Target, a bacterial DUF2829 domain-containing protein: MKTYIGTKIIEAEPEKRGEETGFKVRYPDGYVSWSPTQPFEDAYQSTDAMSFGHAVELMKRGERVARKGWNGKGMFIALNFGSHDFGDDPAPELIEGIPSALFNEGDKGTVTRLPSFMMRTASGATLNGWLASQSDMLARDWQLVGE

Starting minibinder: SEELVEEGRAKMEELVEQLKNLPPLERQLKIEQLHDAAQANEGGLDDIVQDMLIFFLNGLQQMSGPSIDAMLAEADQVVEQFRKFVAEQEAAAQ

Computed backbone of the complex, before any changes:
């Protein structure tokens, strides 16, 4: 037996079946199922309060995230995507979970620029090369931030 | 603006004092703690002063111990970097 770990983005809402509490779950392909509360809560975190690992997966998709304590001032972090040469390969999801289109934007196809974190500060400035502290990496209060 | 410069200067002096006499590991942990506090704006500081602290502490996290020692020994340079930062931020706001 081999061990696997996954990340999956779903939509869900509370729904009872008889006296049992649970969730109606919609998967990315449109499939809908029902899960009891405990298995659902074991499998998923809300994007209002998630781990840094989940926040990173969302940033790889172009999203912005922040700690709960920052959010009131419009602060967030995101990925500055690097550049790389995919050649003619049309399969962007196959590389590190980051679509190739996000990589091709930078230095016109030289392949030396790596992704890094950026922070938007409360004053609206940009910090390139934001570094997560130990407490940032271990936190569970990361939230998805809108535009 | 002069009040803002003084707020930043006083905060930078406080930060330098907190760091200058710590052993290397304790200083590293303190820098991360101060960085977290600045990001949460625990001091209720003006946005520009908060930015200054975030930029400075983020930078310290990347520096070697000897480089930090040299910077802290030159307290006047630290204050001057703040004055330059404030001037640049005020110019960009125009």

All structures and effects on binding were computed rather than measured.

## Candidate 1

With binder mutations E32H and Q39D, predicted binding was sharply down, so the starting design remained the reference. On helix 2, E32 had hydrogen-bonded to the target's Q134 backbone, while Q39 had lain against target W70 and M119 and hydrogen-bonded to W130. The candidate could not be docked reliably. A short, charged aspartate may have suited that largely nonpolar patch poorly.

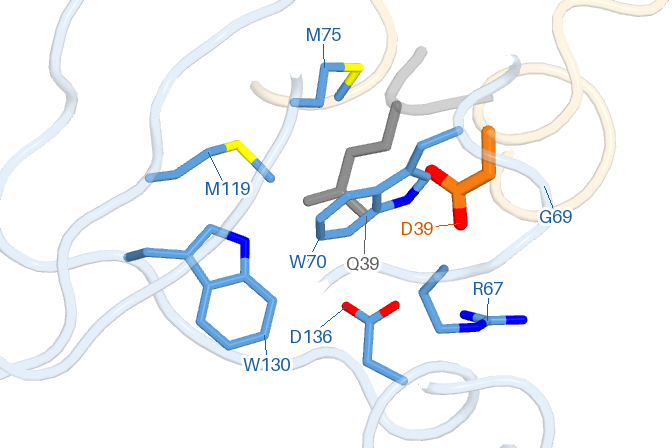
Q39D near target W70, M119 and W130, with the old side chain gray, the new one orange and target residues blue. These views use one predicted model apiece and draw its polar contacts as dashes; only those that persist from model to model count as bonds in the text.

## Candidate 2

Modelled binding improved with A40F and Q61A, and this candidate became the reference. On helix 2, A40 had only grazed target G69 and W70, whereas phenylalanine rested against both and reached R67, plausibly burying more surface. Binder Q50 also gained a hydrogen bond to target N71. Position 61, on helix 3, stayed marginally in contact with target L131.

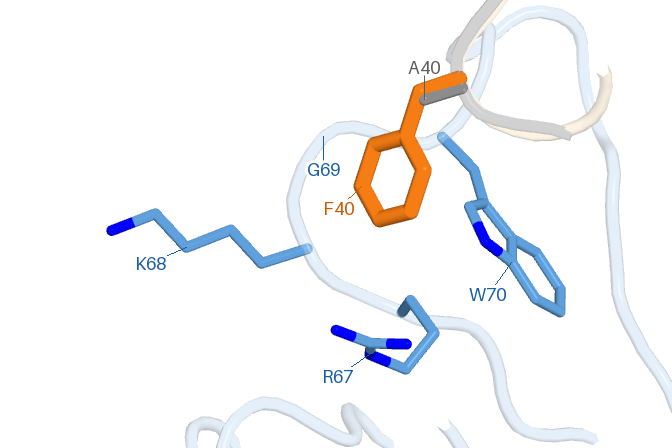
A40F beside target R67, K68, G69 and W70.

## Candidate 3

After D51R and F55W, predicted binding deteriorated greatly, and both were discarded. On helix 3, D51 had hydrogen-bonded to target T121 and S123, and F55 had leaned on target L127. No dependable complex emerged. Both replacements were larger and may have crowded this site, and arginine could not accept hydrogen bonds as aspartate did.

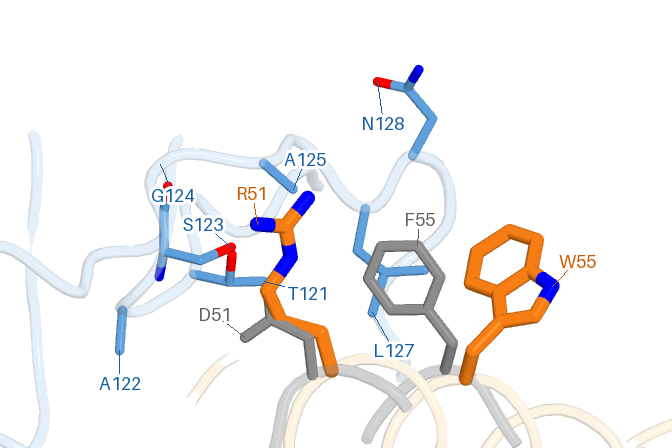
D51R and F55W near target T121, S123 and L127, overlaid on the reference pose.

## Candidate 4

Once F55P and Q89L were made, the computed interaction was severely undermined, and neither was kept. The binding mode became uncertain. Proline removed the ring that had met target L127 and probably distorted helix 3. Binder Q89, on helix 4, had merely brushed target S123 and A125, making it the less likely cause.

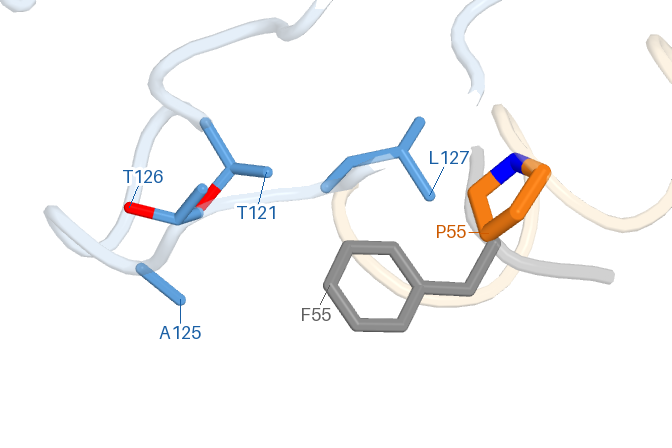
F55P beside target T121, A125, T126 and L127.

## Candidate 5

E32N with I54M gave parity in predicted affinity, leaving the reference unchanged. The shorter N32 lost glutamate's contacts with target S133 and Q134, while M54, on helix 3, met target M119 as isoleucine had. New hydrogen bonds, from binder Q39 to target D136 and binder D51 to the target's A122 and S123 backbone, may have offset the loss.

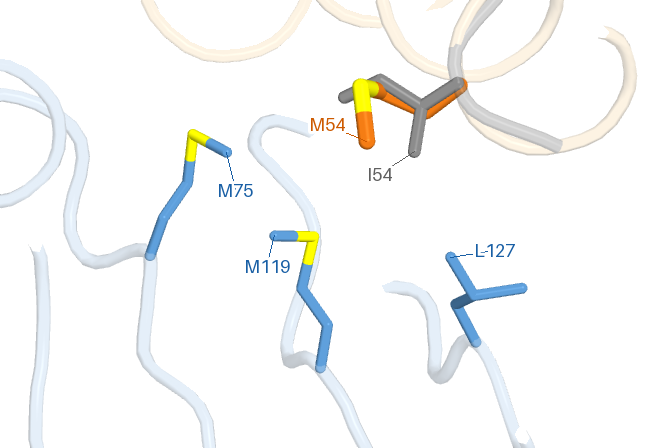
I54M among target M75, M119 and L127.

## Candidate 6

For the binder carrying Q39M and F40G, modelled association was disfavored, so the reference stood. M39 fitted against target W70, M75, M119 and W130 but lacked glutamine's hydrogen bond to W130. G40 gave up the ring's packing, and binder Q50 lost its bond to target N71. Glycine may also have loosened helix 2.

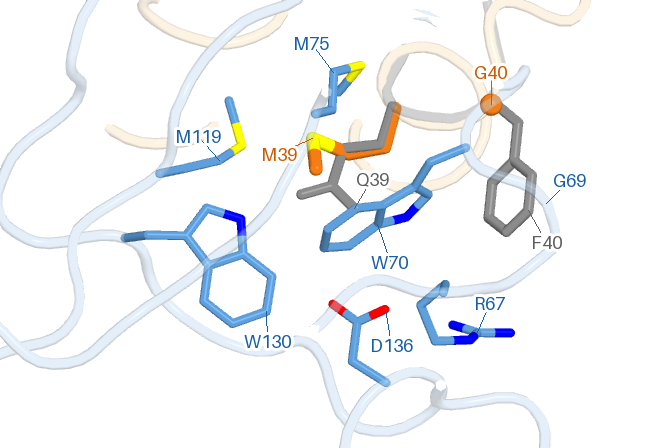
Q39M and F40G near target R67, G69, W70, M119 and W130.

## Candidate 7

With F55Y and Q62N, predicted binding was far down, and neither was retained. These helix 3 positions had lain against target L127 and L131, respectively, but the candidate had no credible placement. Tyrosine's hydroxyl may have been hard to accommodate, or asparagine too short to reach L131.

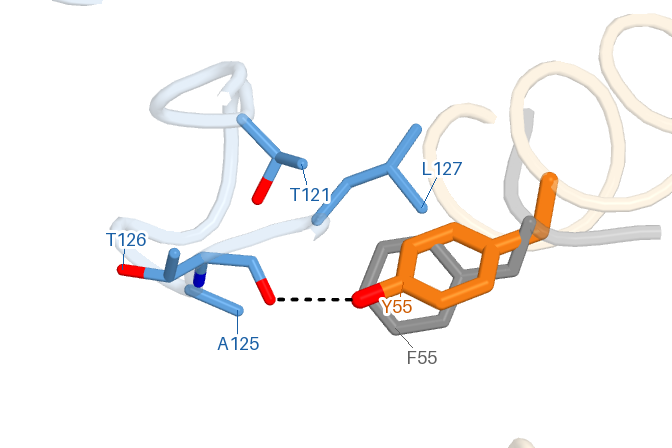
F55Y beside target T121, A125, T126 and L127.

## Candidate 8

Computed binding improved greatly with H35K and Q89D, and both entered the reference. On helix 2, H35 had skimmed target W130 and L131, whereas the long, flexible lysine hydrogen-bonded to the L131 backbone. D89 made no persistent target contact. Binder D51 gained backbone hydrogen bonds with target A122 and S123, while binder I54 eased away from target M119. The added bonds plausibly contributed, though neither mutation was tested alone.

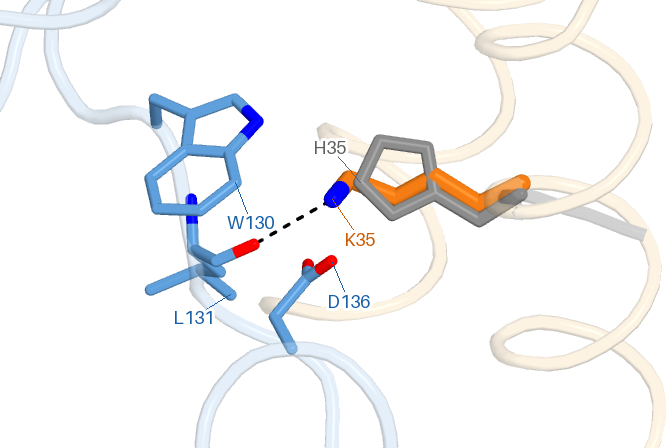
H35K near target W130, L131 and D136.

## Candidate 9

After K35E and I54L, predicted binding deteriorated, and both were dropped. Glutamate could not donate lysine's hydrogen bond to the target's L131 backbone and may have been repelled by nearby target D136. L54, like isoleucine, only grazed target M75, M119 and L127, pointing to position 35 as the likelier cause. Binder D51 also lost its packing against target A122.

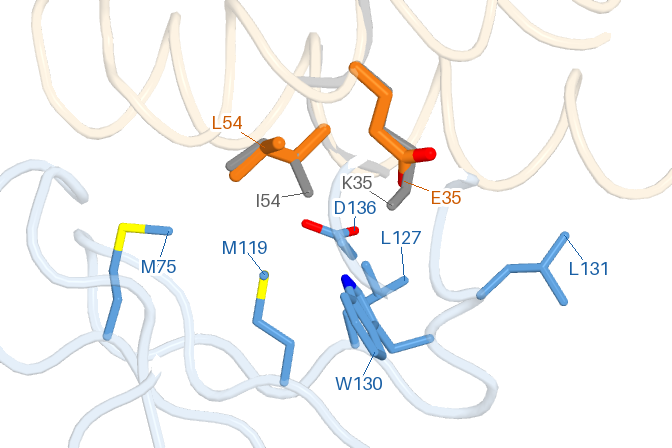
K35E and I54L near target M75, M119, L127, L131 and D136.

## Candidate 10

Once F40A and D47P were made, the modelled interaction was much weakened, and the reference stayed. A40 traded the ring's packing for a backbone hydrogen bond to target N71. On helix 3, P47 lost aspartate's salt bridge with target K73 and its contact with A122, retaining only S123. The binder shifted, and its E32 and K35 exchanged their bonds to the target backbone for bonds to target S133.

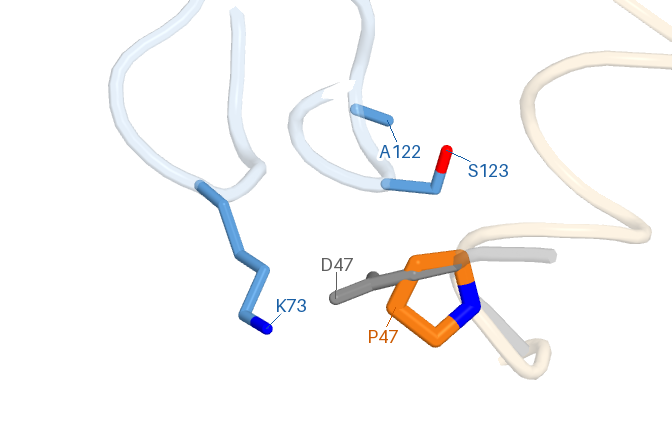
D47P beside target K73, A122 and S123.

## Candidate 11

D47N with F55L produced a loss in predicted affinity and was not adopted. N47 still reached target K73, through a neutral hydrogen bond instead of a salt bridge, and also bonded to the A122 backbone. L55 kept contact with target L127 but not A125. The missing charge, the smaller nonpolar surface or both could explain the decline.

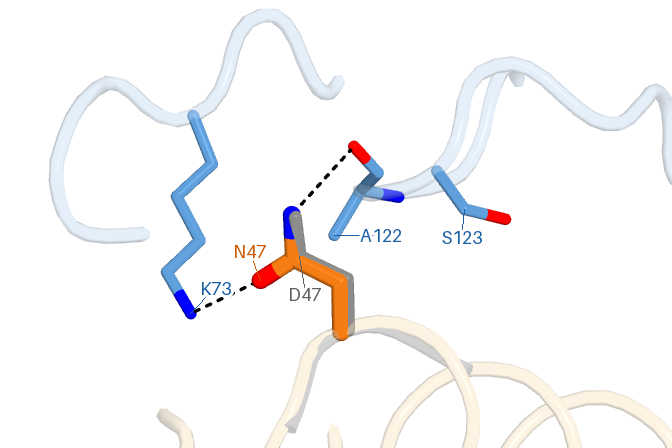
D47N beside target K73, A122 and S123.

## Candidate 12

For the binder carrying D47L and I54S, computed association was strongly disfavored, and both were rejected. No trustworthy pose was obtained. Leucine offered no charge partner for target K73, and serine put a small polar group near the target's nonpolar M75, M119 and L127, which isoleucine had lightly touched.

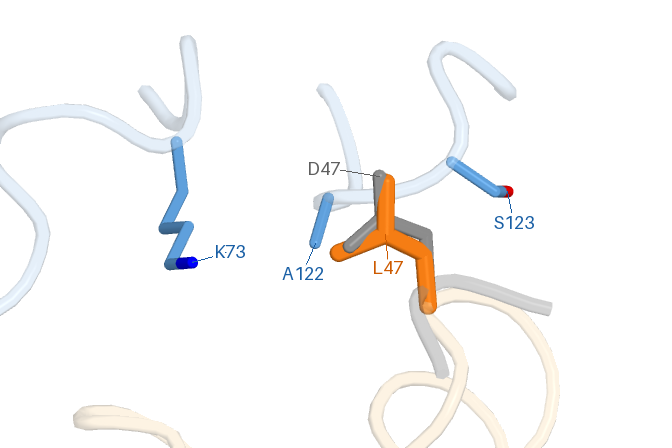
D47L beside target K73, A122 and S123.

## Candidate 13

With F40A and F85R, predicted binding was flat, so the reference was retained. A40 only skirted target G69, W70 and N71. On helix 4, however, where F85 had rested on target A125, arginine kept that contact and added hydrogen bonds to S123. Binder N41 and Q50 also engaged target N71. These gains may have compensated for the missing ring, and the result implicated D47P in the decline of candidate 10.

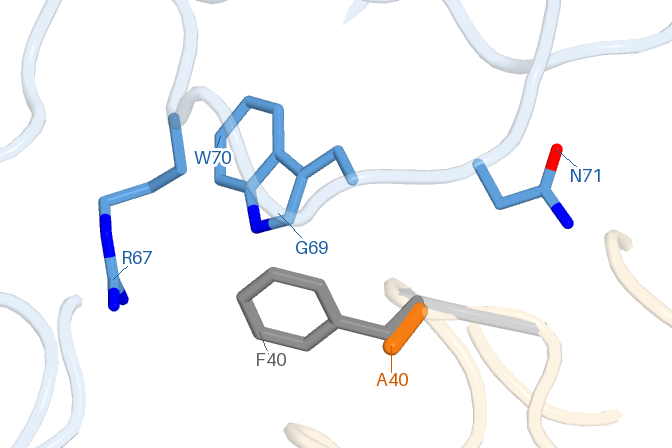
F40A beside target R67, G69, W70 and N71.

## Candidate 14

Modelled binding worsened drastically with D36L and D47R, and neither was kept. The complex could not be placed with confidence. On helix 2, leucine removed a like charge near target D136 but also aspartate's ability to hydrogen-bond to target S133. R47 replaced the partner of target K73 with a positive charge, probably introducing repulsion.

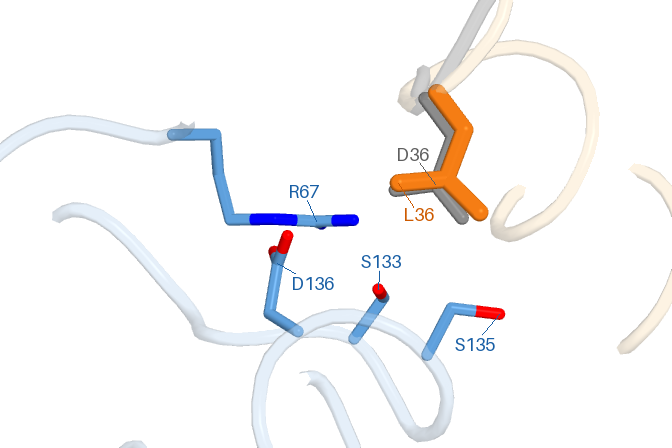
D36L near target R67, S133, S135 and D136, overlaid on the reference pose.

## Candidate 15

After R27Q and A61Q, predicted binding improved, and this candidate became the reference. Position 27, on helix 2, had no lasting target contact with either residue. Where A61 had scarcely reached target L131, the restored glutamine lay against it and hydrogen-bonded to the A132 backbone. Q61 was therefore the more evident contributor, although an indirect effect of R27Q remained possible.

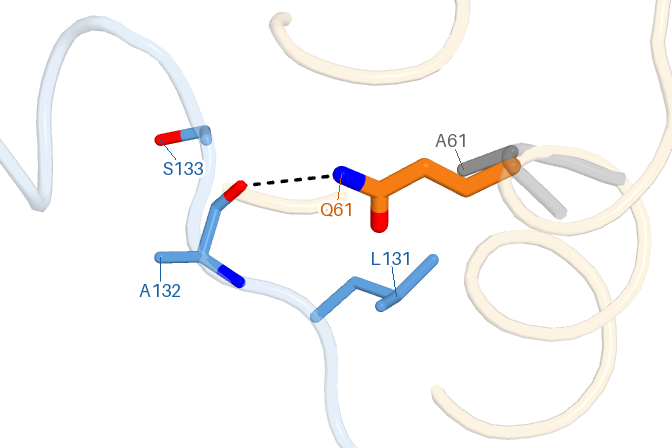
A61Q beside target L131, A132 and S133.

## Final design and target preferences

The best design overall was candidate 15, which carried R27Q, H35K, A40F and Q89D and was predicted to bind far better than the start.

Final sequence: SEELVEEGRAKMEELVEQLKNLPPLEQQLKIEQLKDAAQFNEGGLDDIVQDMLIFFLNGLQQMSGPSIDAMLAEADQVVEQFRKFVAEDEAAAQ

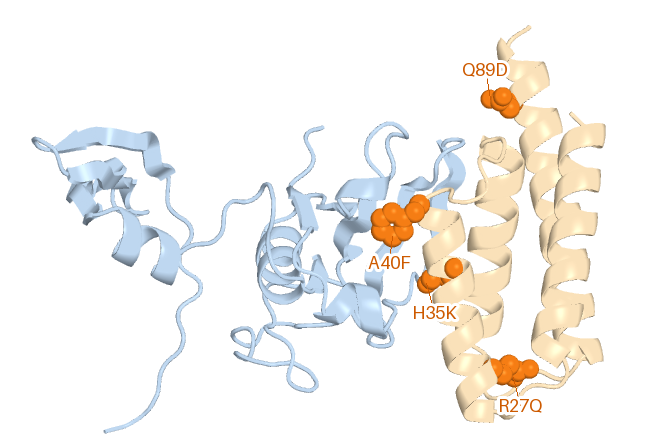
The final complex, with the target pale blue, the binder pale orange and side chains differing from the start as orange spheres.

Because mutations came in pairs, preferences at single positions were inferred. On binder helix 2, the predictions favored a long hydrogen-bond donor, K35, for the target's L131 backbone, an amide, Q39, for target W130, and an aromatic ring, F40, across target R67, G69 and W70. Binder E32 and D36 supplied polar contacts around target S133.

On helix 3, they favored an acidic D47 opposite target K73, a compact acceptor, D51, at target T121 to S123, and F55 against target A125 and L127. The amides of binder N58, Q61 and Q62 bonded to the target backbone between G129 and A132. Methionine at binder position 54 and arginine at 85 appeared tolerable.

The predictions argued against removing the charge at binder position 47 or replacing F55, since every such candidate fared worse. They also discouraged proline in helix 3, acids at 35 or 39, and arginine at 51.